The target is a nuclear transport factor 2 family protein from Alishewanella. Its site is a face of beta strands and neighboring loops, where aromatic and aliphatic side chains lie among a few charged ones.

Target sequence: MITALFDSIDTKDINAFANFLAEDVIFCFSNWPQVEGKANVKNAVNAFLQSIAGIEHQVLAYWQPDDMLICRGLVTYTRHDNTSLSVPFANTLQILDGKISDYRIFADISAL

The starting design is a helical minibinder of 65 residues: QAARPITSEDDLFDIAEIMFENGFSAERVYDLFKQLFFENEDFDFLTEDVLDEFYERLKRFEESQ

Predicted starting complex, target first:
């Protein structure tokens, strides 16, 4: 799951990304208001991905039991002017019936 | 570069540091970790004693910021 999930994001394949999500998923980016529901999350993530030229995740540590994924690493954003920002990230995911039901991302992108 | 498994309190603290950078309090980080990790049968190194010590470590780190 972890490799395929990040590959879907890093290639901006929003349909592949959305296929990981439960219909009633709760998505939280840092301390931003949560987004509820697969369609809403798909639209929010797609809008963000279109606002940047590129994104690349490097996972450095992980733990993935049957019902969770916890990881951290570095994420690099490429802006449309080809400059970049690299920051630490963490994810905590809860998985129900093979789909992500709670998706939390922690990355300080205030400099983006 | 190959990712490594999370197997210790220090690995969890590396994640907590990122949450602190995102403006989370020590109490909120602890509550989330307790919900995710203490309730998970596969996370057996997290006894109640380890969790108590982890919370105190979170508090000390928060105060040093």
């Amino acid at each position: 799951m972890i490799t395929a999930l990040f590959d879907s994001i890093d290639t901006k394949d929003i349909n592949a990304f959305a296929n990981f999500l439960a219909e009633d998923v709760i998505f939280c980016f840092s301390n931003w208001p949560q987004v509820e529901g697969k369609a809403n999350v798909k639209n929010a993530v797609n809008a963000f991905l279109q606002s940047i030229a590129g994104i690349e995740h490097q996972v450095l540590a992980y733990w993935q039991p049957d019902d969770m994924l916890i990881c951290r690493g570095l994420v690099t954003y490429t802006r449309h002017d080809n400059t970049s920002l690299s920051v630490p990230f963490a994810n905590t995911l809860q998985i129900l019936d093979g789909k992500i039901s709670d998706y939390r991302i922690f990355a300080d992108i205030s400099a983006l | 570069q190959a990712a490594r498994p999370i197997t210790s309190e220090d690995d969890l603290f590396d994640i907590a540091e990122i949450m602190f950078e995102n403006g989370f309090s020590a109490e909120r980080v602890y509550d989330l970790f307790k919900q995710l990790f203490f309730e998970n049968e596969d996370f057996d190194f997290l006894t109640e004693d380890v969790l108590d010590e982890f919370y105190e470590r979170l508090k000390r780190f928060e105060e040093s910021q």

At the outset, the binder's N-terminal loop pairs with the target backbone at Leu60 and Tyr62. Helix 1 lies across target Arg72 and Phe106, while helix 2 and the following loop cover target Trp63 and Met68. Every structure and outcome here comes from a model's prediction, and none from an experiment.

Problem: What happens with R4L in the N-terminal loop, I15V in helix 1 and L32E in helix 2?

Solution: The variant scores below the start, which remains the incumbent, the design to beat. Binder Arg4 paired with the target strand, Ile15 touched target Arg72, and Leu32 met target Arg104 and Phe106. The variant cannot be placed reliably, and no single mutation can be blamed.

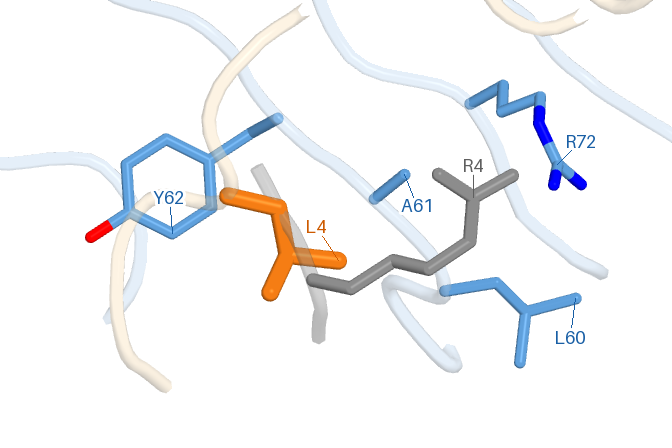
R4L beside target Leu60, Tyr62 and Arg72, with the old side chain gray, the new one orange and target residues blue. Here and below, any dashes link polar atoms that lie close in one sampled model; the text follows the consensus of the predictions, so the two can differ.

Problem: How does R4A fare alongside I18T and E21A in helix 1?

Solution: It is disfavored by the calculation, and its position is uncertain. Binder Glu21 only grazed the target, but Ile18 nestled among target Arg72, Pro88, Phe89, Ala90 and Phe106. A small, polar threonine plausibly suits that largely nonpolar patch less well, though it is not tested alone.

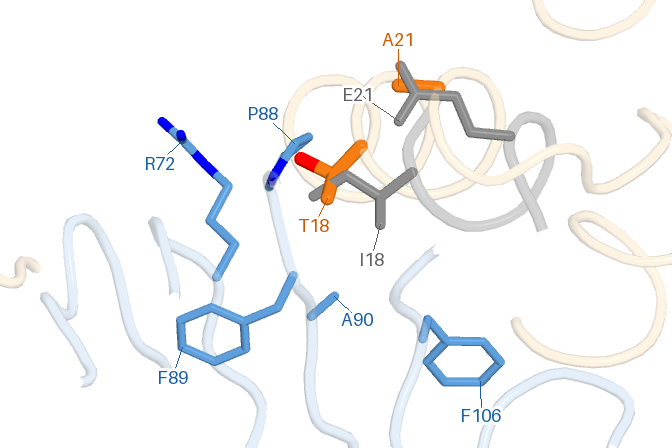
I18T and E21A with target Arg72, Pro88, Phe89, Ala90 and Phe106.

Problem: Does I6V, which removes one carbon from the N-terminal loop, matter?

Solution: Yes, it gives a poorer predicted binder. Binder Ile6 rested against target Ala61, Tyr62, Trp63 and Ile70. Valine may fill that space less fully, but there is no dependable structure to confirm it.

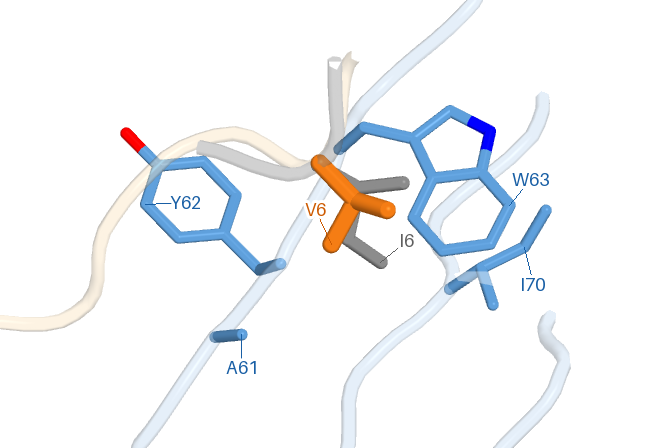
I6V with target Ala61, Tyr62, Trp63 and Ile70.

Problem: What of M19S and E21K in helix 1, with F37H in helix 2?

Solution: This scores below the incumbent and finds no clear placement. Binder Met19 covered target Phe106, and binder Phe37 met target Trp63, Met68 and Ile70. Making both polar probably sacrifices hydrophobic packing.

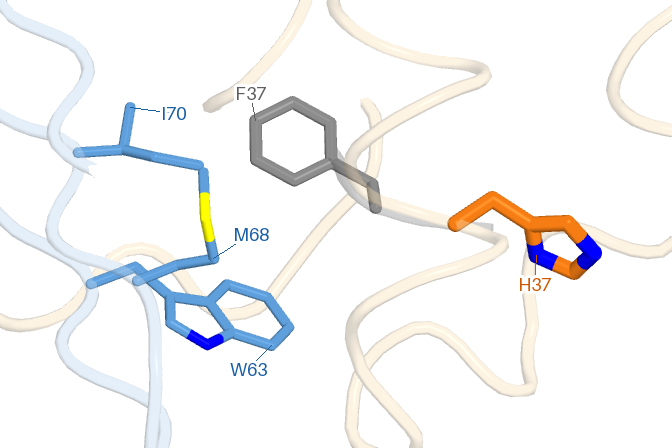
F37H with target Trp63, Met68 and Ile70.

Problem: What does R4H do by itself?

Solution: It is disfavored. Binder Arg4 made backbone hydrogen bonds to target Leu60 and Tyr62, but put a positive charge near target Arg72. Histidine should ease that repulsion, yet the modelled complex is unreliable, and the contacts offer no explanation.

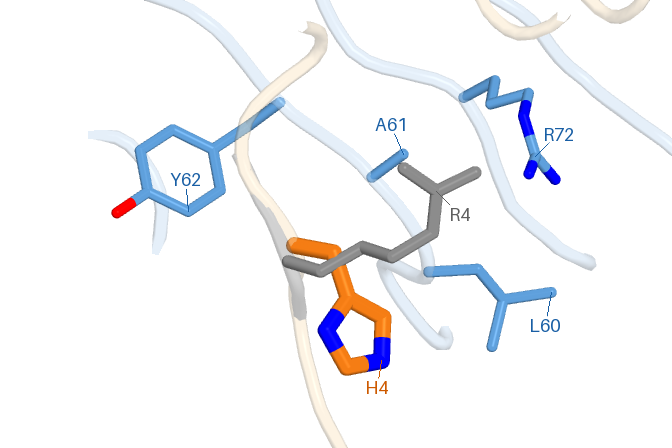
R4H with target Leu60, Ala61, Tyr62 and Arg72.

Problem: And Q35R, in helix 2?

Solution: It scores about level, so the incumbent stays. Binder Gln35 only brushed target Gln94. The arginine sits near the like charge of target Arg104, and binder Leu36 leaves target Gln94, at little apparent net cost.

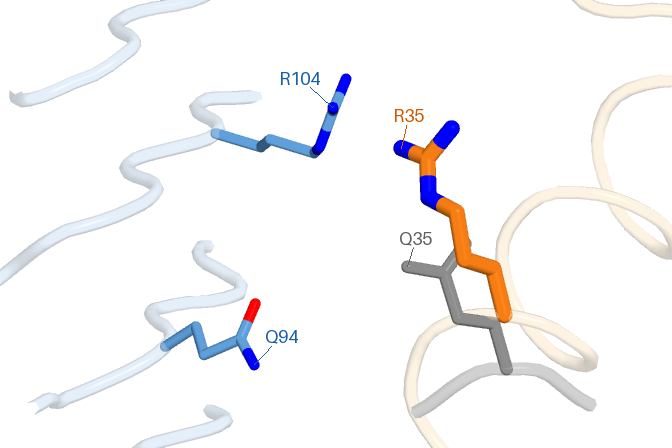
Q35R with target Gln94 and Arg104.

Problem: What if R4H comes with the loop mutations F24E and E39K?

Solution: The variant is favored by the calculation and becomes the incumbent. Binder His4 keeps the backbone pairing without arginine's charge beside target Arg72. Binder Glu24 retains target Phe106 but gives up Ser30 and Asn31. Where binder Glu39 had no lasting contact, Lys39 forms a salt bridge with target Asp67 and touches Met68. Since R4H alone was disfavored, the gain seems to need at least one companion, perhaps through that salt bridge.

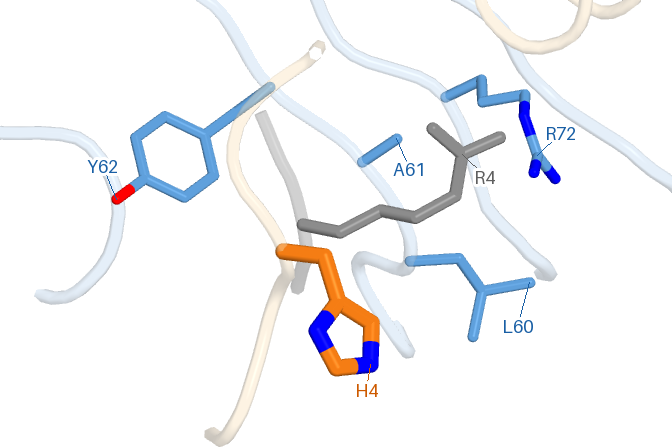
R4H near target Leu60, Ala61, Tyr62 and Arg72.

Problem: How does H4F, exchanging one ring for another, compare?

Solution: It scores far below the incumbent. Binder His4 paired with target Leu60 and Tyr62, whereas phenylalanine yields no trustworthy arrangement. The side chain evidently matters even where the backbone makes the bonds, possibly because a bulky nonpolar ring fits this edge badly.

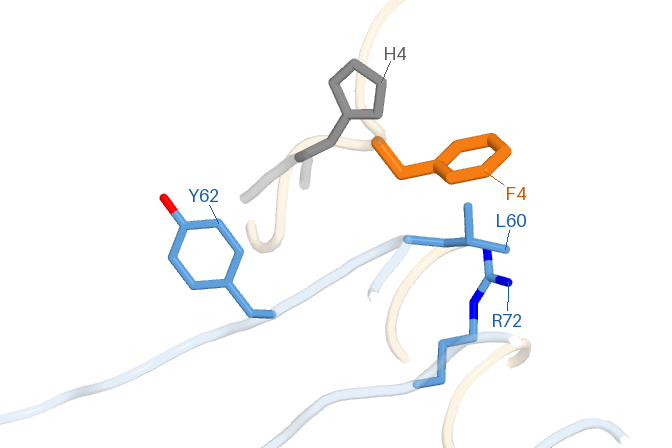
H4F laid onto the earlier design's pose, with target Leu60, Tyr62 and Arg72.

Problem: What follows from P5E and N40H, both in loops?

Solution: The result is a better predicted binder, and both mutations are kept. Binder Pro5 lay against target Tyr62, while Glu5 only skims Tyr62 and Trp63. Binder His40 meets target Trp63 as asparagine did, and binder Asn22 loses a hydrogen bond to the backbone of target Asp108. Histidine's ring may suit tryptophan better, but the contacts do not clearly explain the gain.

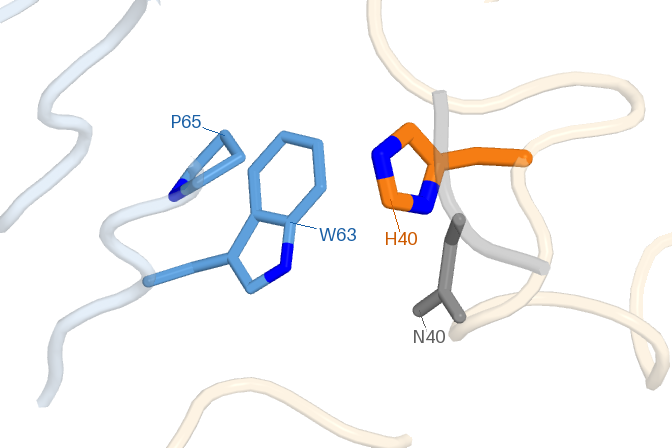
N40H with target Trp63 and Pro65.

Problem: What does F37I do at the end of helix 2?

Solution: It scores above the incumbent and replaces it. Binder Ile37 touches target Trp63 and Ile70, just as phenylalanine did. Elsewhere, binder Ile15 reaches target Ile70, and binder Asn22 regains its bond to target Asp108. A smaller side chain that is still hydrophobic may let helix 1 settle closer.

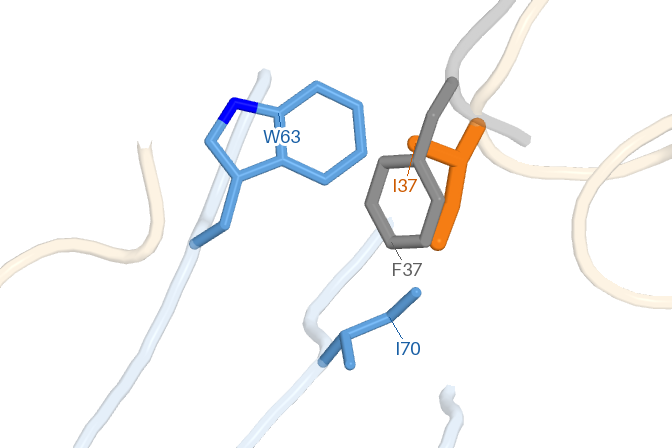
F37I with target Trp63 and Ile70.

Problem: How do I6V, Q35R and the loop mutation H40S fare together?

Solution: They score about the same as the incumbent and are not adopted. Binder Val6 keeps the backbone bond to target Tyr62 and contact with Trp63, but loses packing against Ala61 and Tyr62. Binder Ser40 holds target Trp63 but not Pro65. New contacts, including binder Arg35 with target Met68 and binder Leu12 and Leu36 with target Trp63, may compensate.

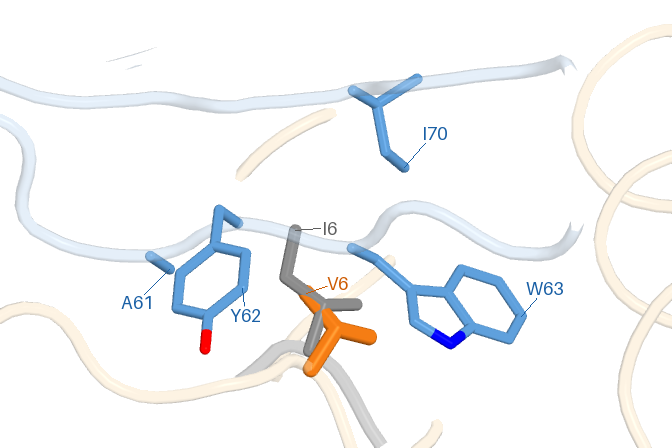
I6V beside target Ala61, Tyr62, Trp63 and Ile70.

Problem: What if I6V instead joins E9K in helix 1 and R60A in helix 3?

Solution: This is strongly disfavored. Binder Val6 loses target Ala61, while binder positions 9 and 60 have no stable target contact before or after. Target Trp63 loses its packing with binder Ile37 and its hydrogen bond with binder Asp42. The charge changes might disturb the binder's own helices, but that is conjecture.

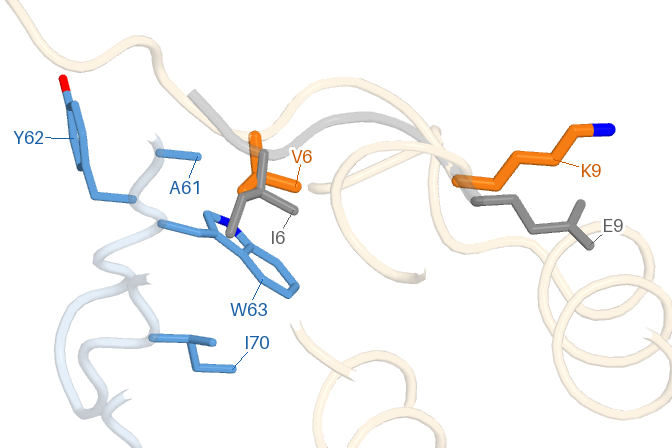
I6V and E9K with target Ala61, Tyr62, Trp63 and Ile70.

Problem: And I6V with F43E, in the loop after helix 2?

Solution: The pair makes a much poorer predicted binder. Binder Phe43 lay against target Trp63, which glutamate scarcely reaches, and binder Ile37 and His40 lose that tryptophan too. Binder Val6 again lacks target Ala61. Putting a charge into the cluster around Trp63 is a likely cause, although the mutations are not separated.

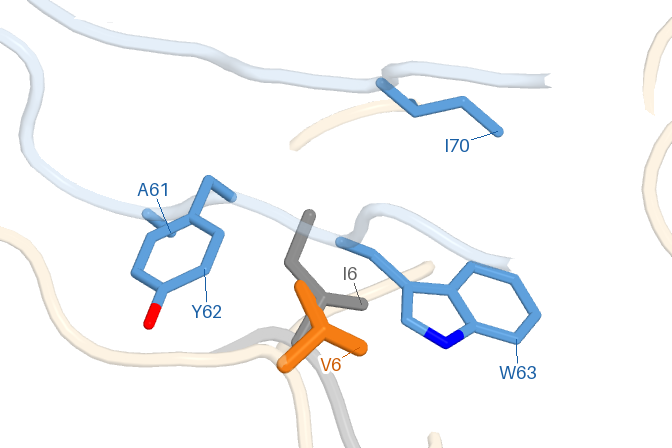
I6V near target Ala61, Tyr62, Trp63 and Ile70.

Problem: What comes of A26V and Q35R in helix 2, with F38E just beyond it?

Solution: The variant scores far below the incumbent. None of these positions held the target steadily, and afterward binder Arg35 merely grazes target Gln94. Yet binder Ile37 loses its packing, and Asp42 its hydrogen bond, with target Trp63, suggesting an indirect effect through the binder's shape.

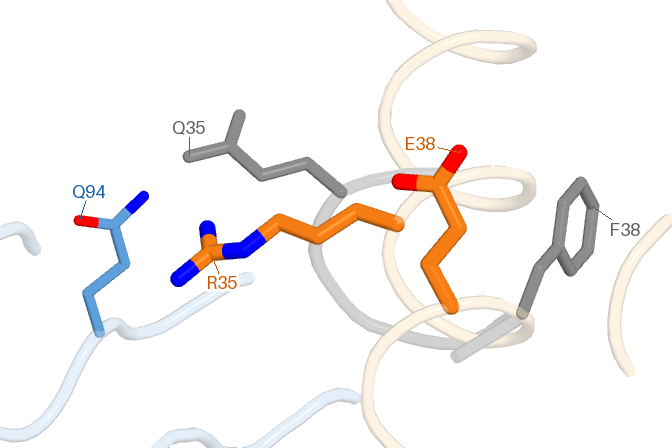
Q35R and F38E with target Gln94, the old binder laid onto the new pose.

Problem: How does I15A in helix 1 fare with the reversion I37F?

Solution: It is heavily disfavored. Binder Ile15 rested on target Ile70 and Arg72, whereas alanine hardly reaches Arg72 and Ala90. Binder Ile37 met target Trp63 and Ile70, but the restored phenylalanine has no stable target partner. Both helices thus give up packing at these positions, which probably accounts for the drop.

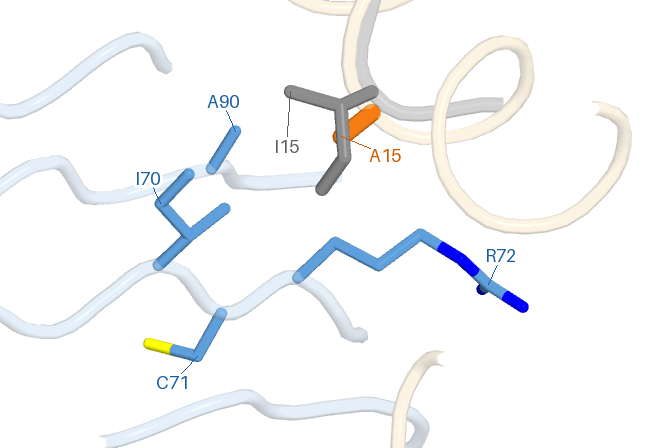
I15A with target Ile70, Cys71, Arg72 and Ala90.

Problem: What about A2P near the N-terminus, with V29I and Q35R in helix 2?

Solution: The calculation favors this variant, and all three mutations carry forward. Binder positions 2 and 29 still make no lasting target contact, and Arg35 just brushes target Gln94. The new contacts arise elsewhere: binder Glu5 meets target Trp63, and binder Ile37 and His40 meet target Met68. Proline may stiffen the loop, or isoleucine improve internal packing, but neither is isolated.

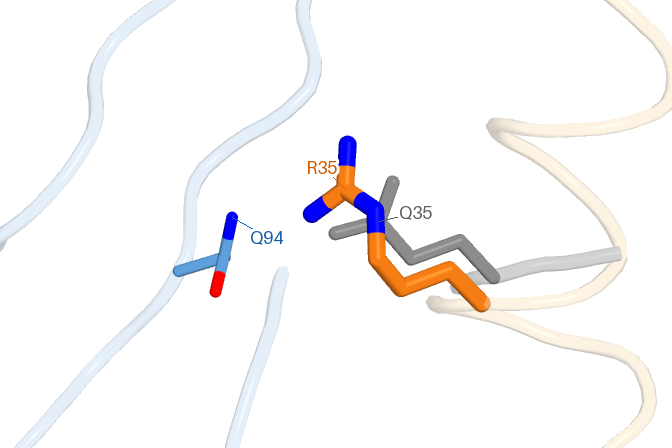
Q35R with target Gln94.

Problem: What is the effect of A26V alone?

Solution: It gives a far poorer predicted binder. Neither residue holds a contact with the target, yet binder Glu5, Ile15 and Leu36 lose target Trp63, Cys71 and Gln94, respectively, and binder Arg28 nears the like-charged target Arg104. Valine is bulkier than alanine and less suited to helices, so it may shift helix 2. That would also fit the earlier variant containing A26V.

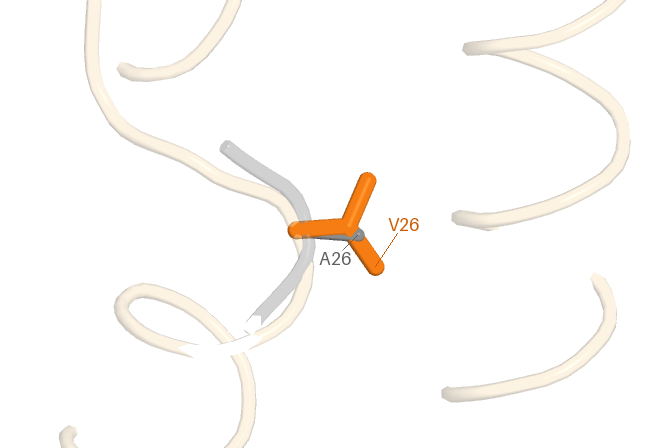
A26V, with no target residue close enough to be drawn.

Problem: How do I6V, E9K and F43E behave in combination?

Solution: They score far below the incumbent. Binder Val6 trades target Ala61 for Trp63, and binder Lys9, like the glutamate before it, stays off the interface. Binder Glu43 loses phenylalanine's contact with target Trp63, and binder Asn22 loses its bond to the backbone of target Ala107. This again suggests a role for Phe43 without isolating it.

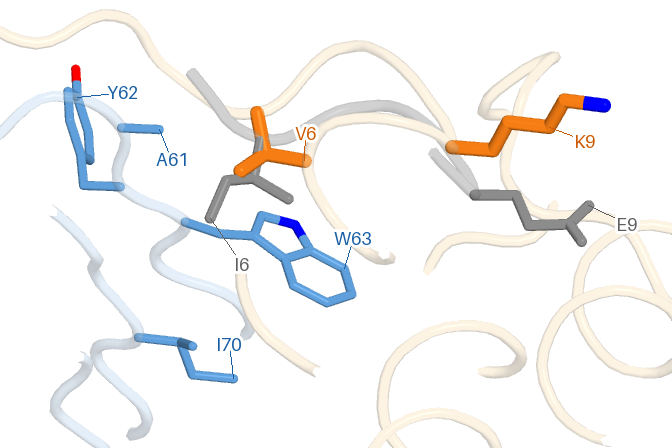
I6V and E9K beside target Ala61, Tyr62, Trp63 and Ile70.

The best design overall carries A2P, R4H, P5E, F24E, V29I, Q35R, F37I, E39K and N40H. It scores far above the start, and its interface is predicted with confidence.

Final sequence: QPAHEITSEDDLFDIAEIMFENGESAERIYDLFKRLIFKHEDFDFLTEDVLDEFYERLKRFEESQ

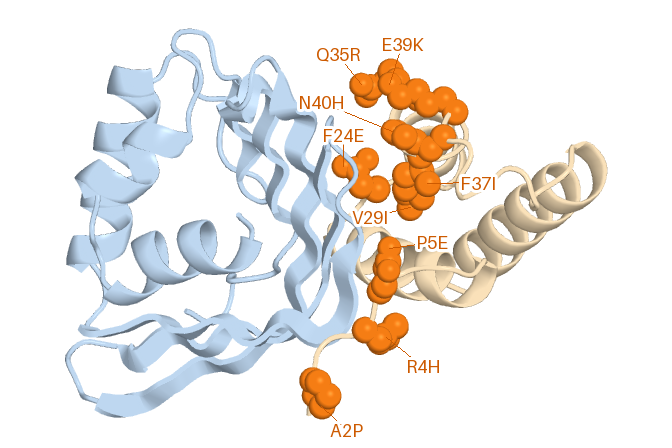
The whole final complex, with the target pale blue, the binder pale orange and side chains that differ from the start as orange spheres.

What, then, does this target want? The predictions favor a loop that pairs with the backbone of target Leu60 and Tyr62, here through binder His4 and Ile6. They favor sizable hydrophobic side chains on helix 1, with binder Ile15, Ile18 and Met19 covering target Ile70, Arg72, Ala90 and Phe106. Around target Trp63 and Met68, they prefer isoleucine to phenylalanine at binder position 37, supported by Leu36, His40 and the aromatic Phe43. Polar partners complete the modelled interface: binder Asp14 and Lys39 form salt bridges with target Arg72 and Asp67, binder Asp42 bonds to target Trp63, and binder Asn22 bonds to the backbone of target Ala107 and Asp108.

The predictions most clearly disfavor phenylalanine at binder position 4 and valine at 26, and valine at 6 never appears in an improved variant. Less certainly, because those mutations come in groups, they argue against small or polar replacements at binder positions 15, 18, 19 and 37, glutamate at 43 and lysine at 9.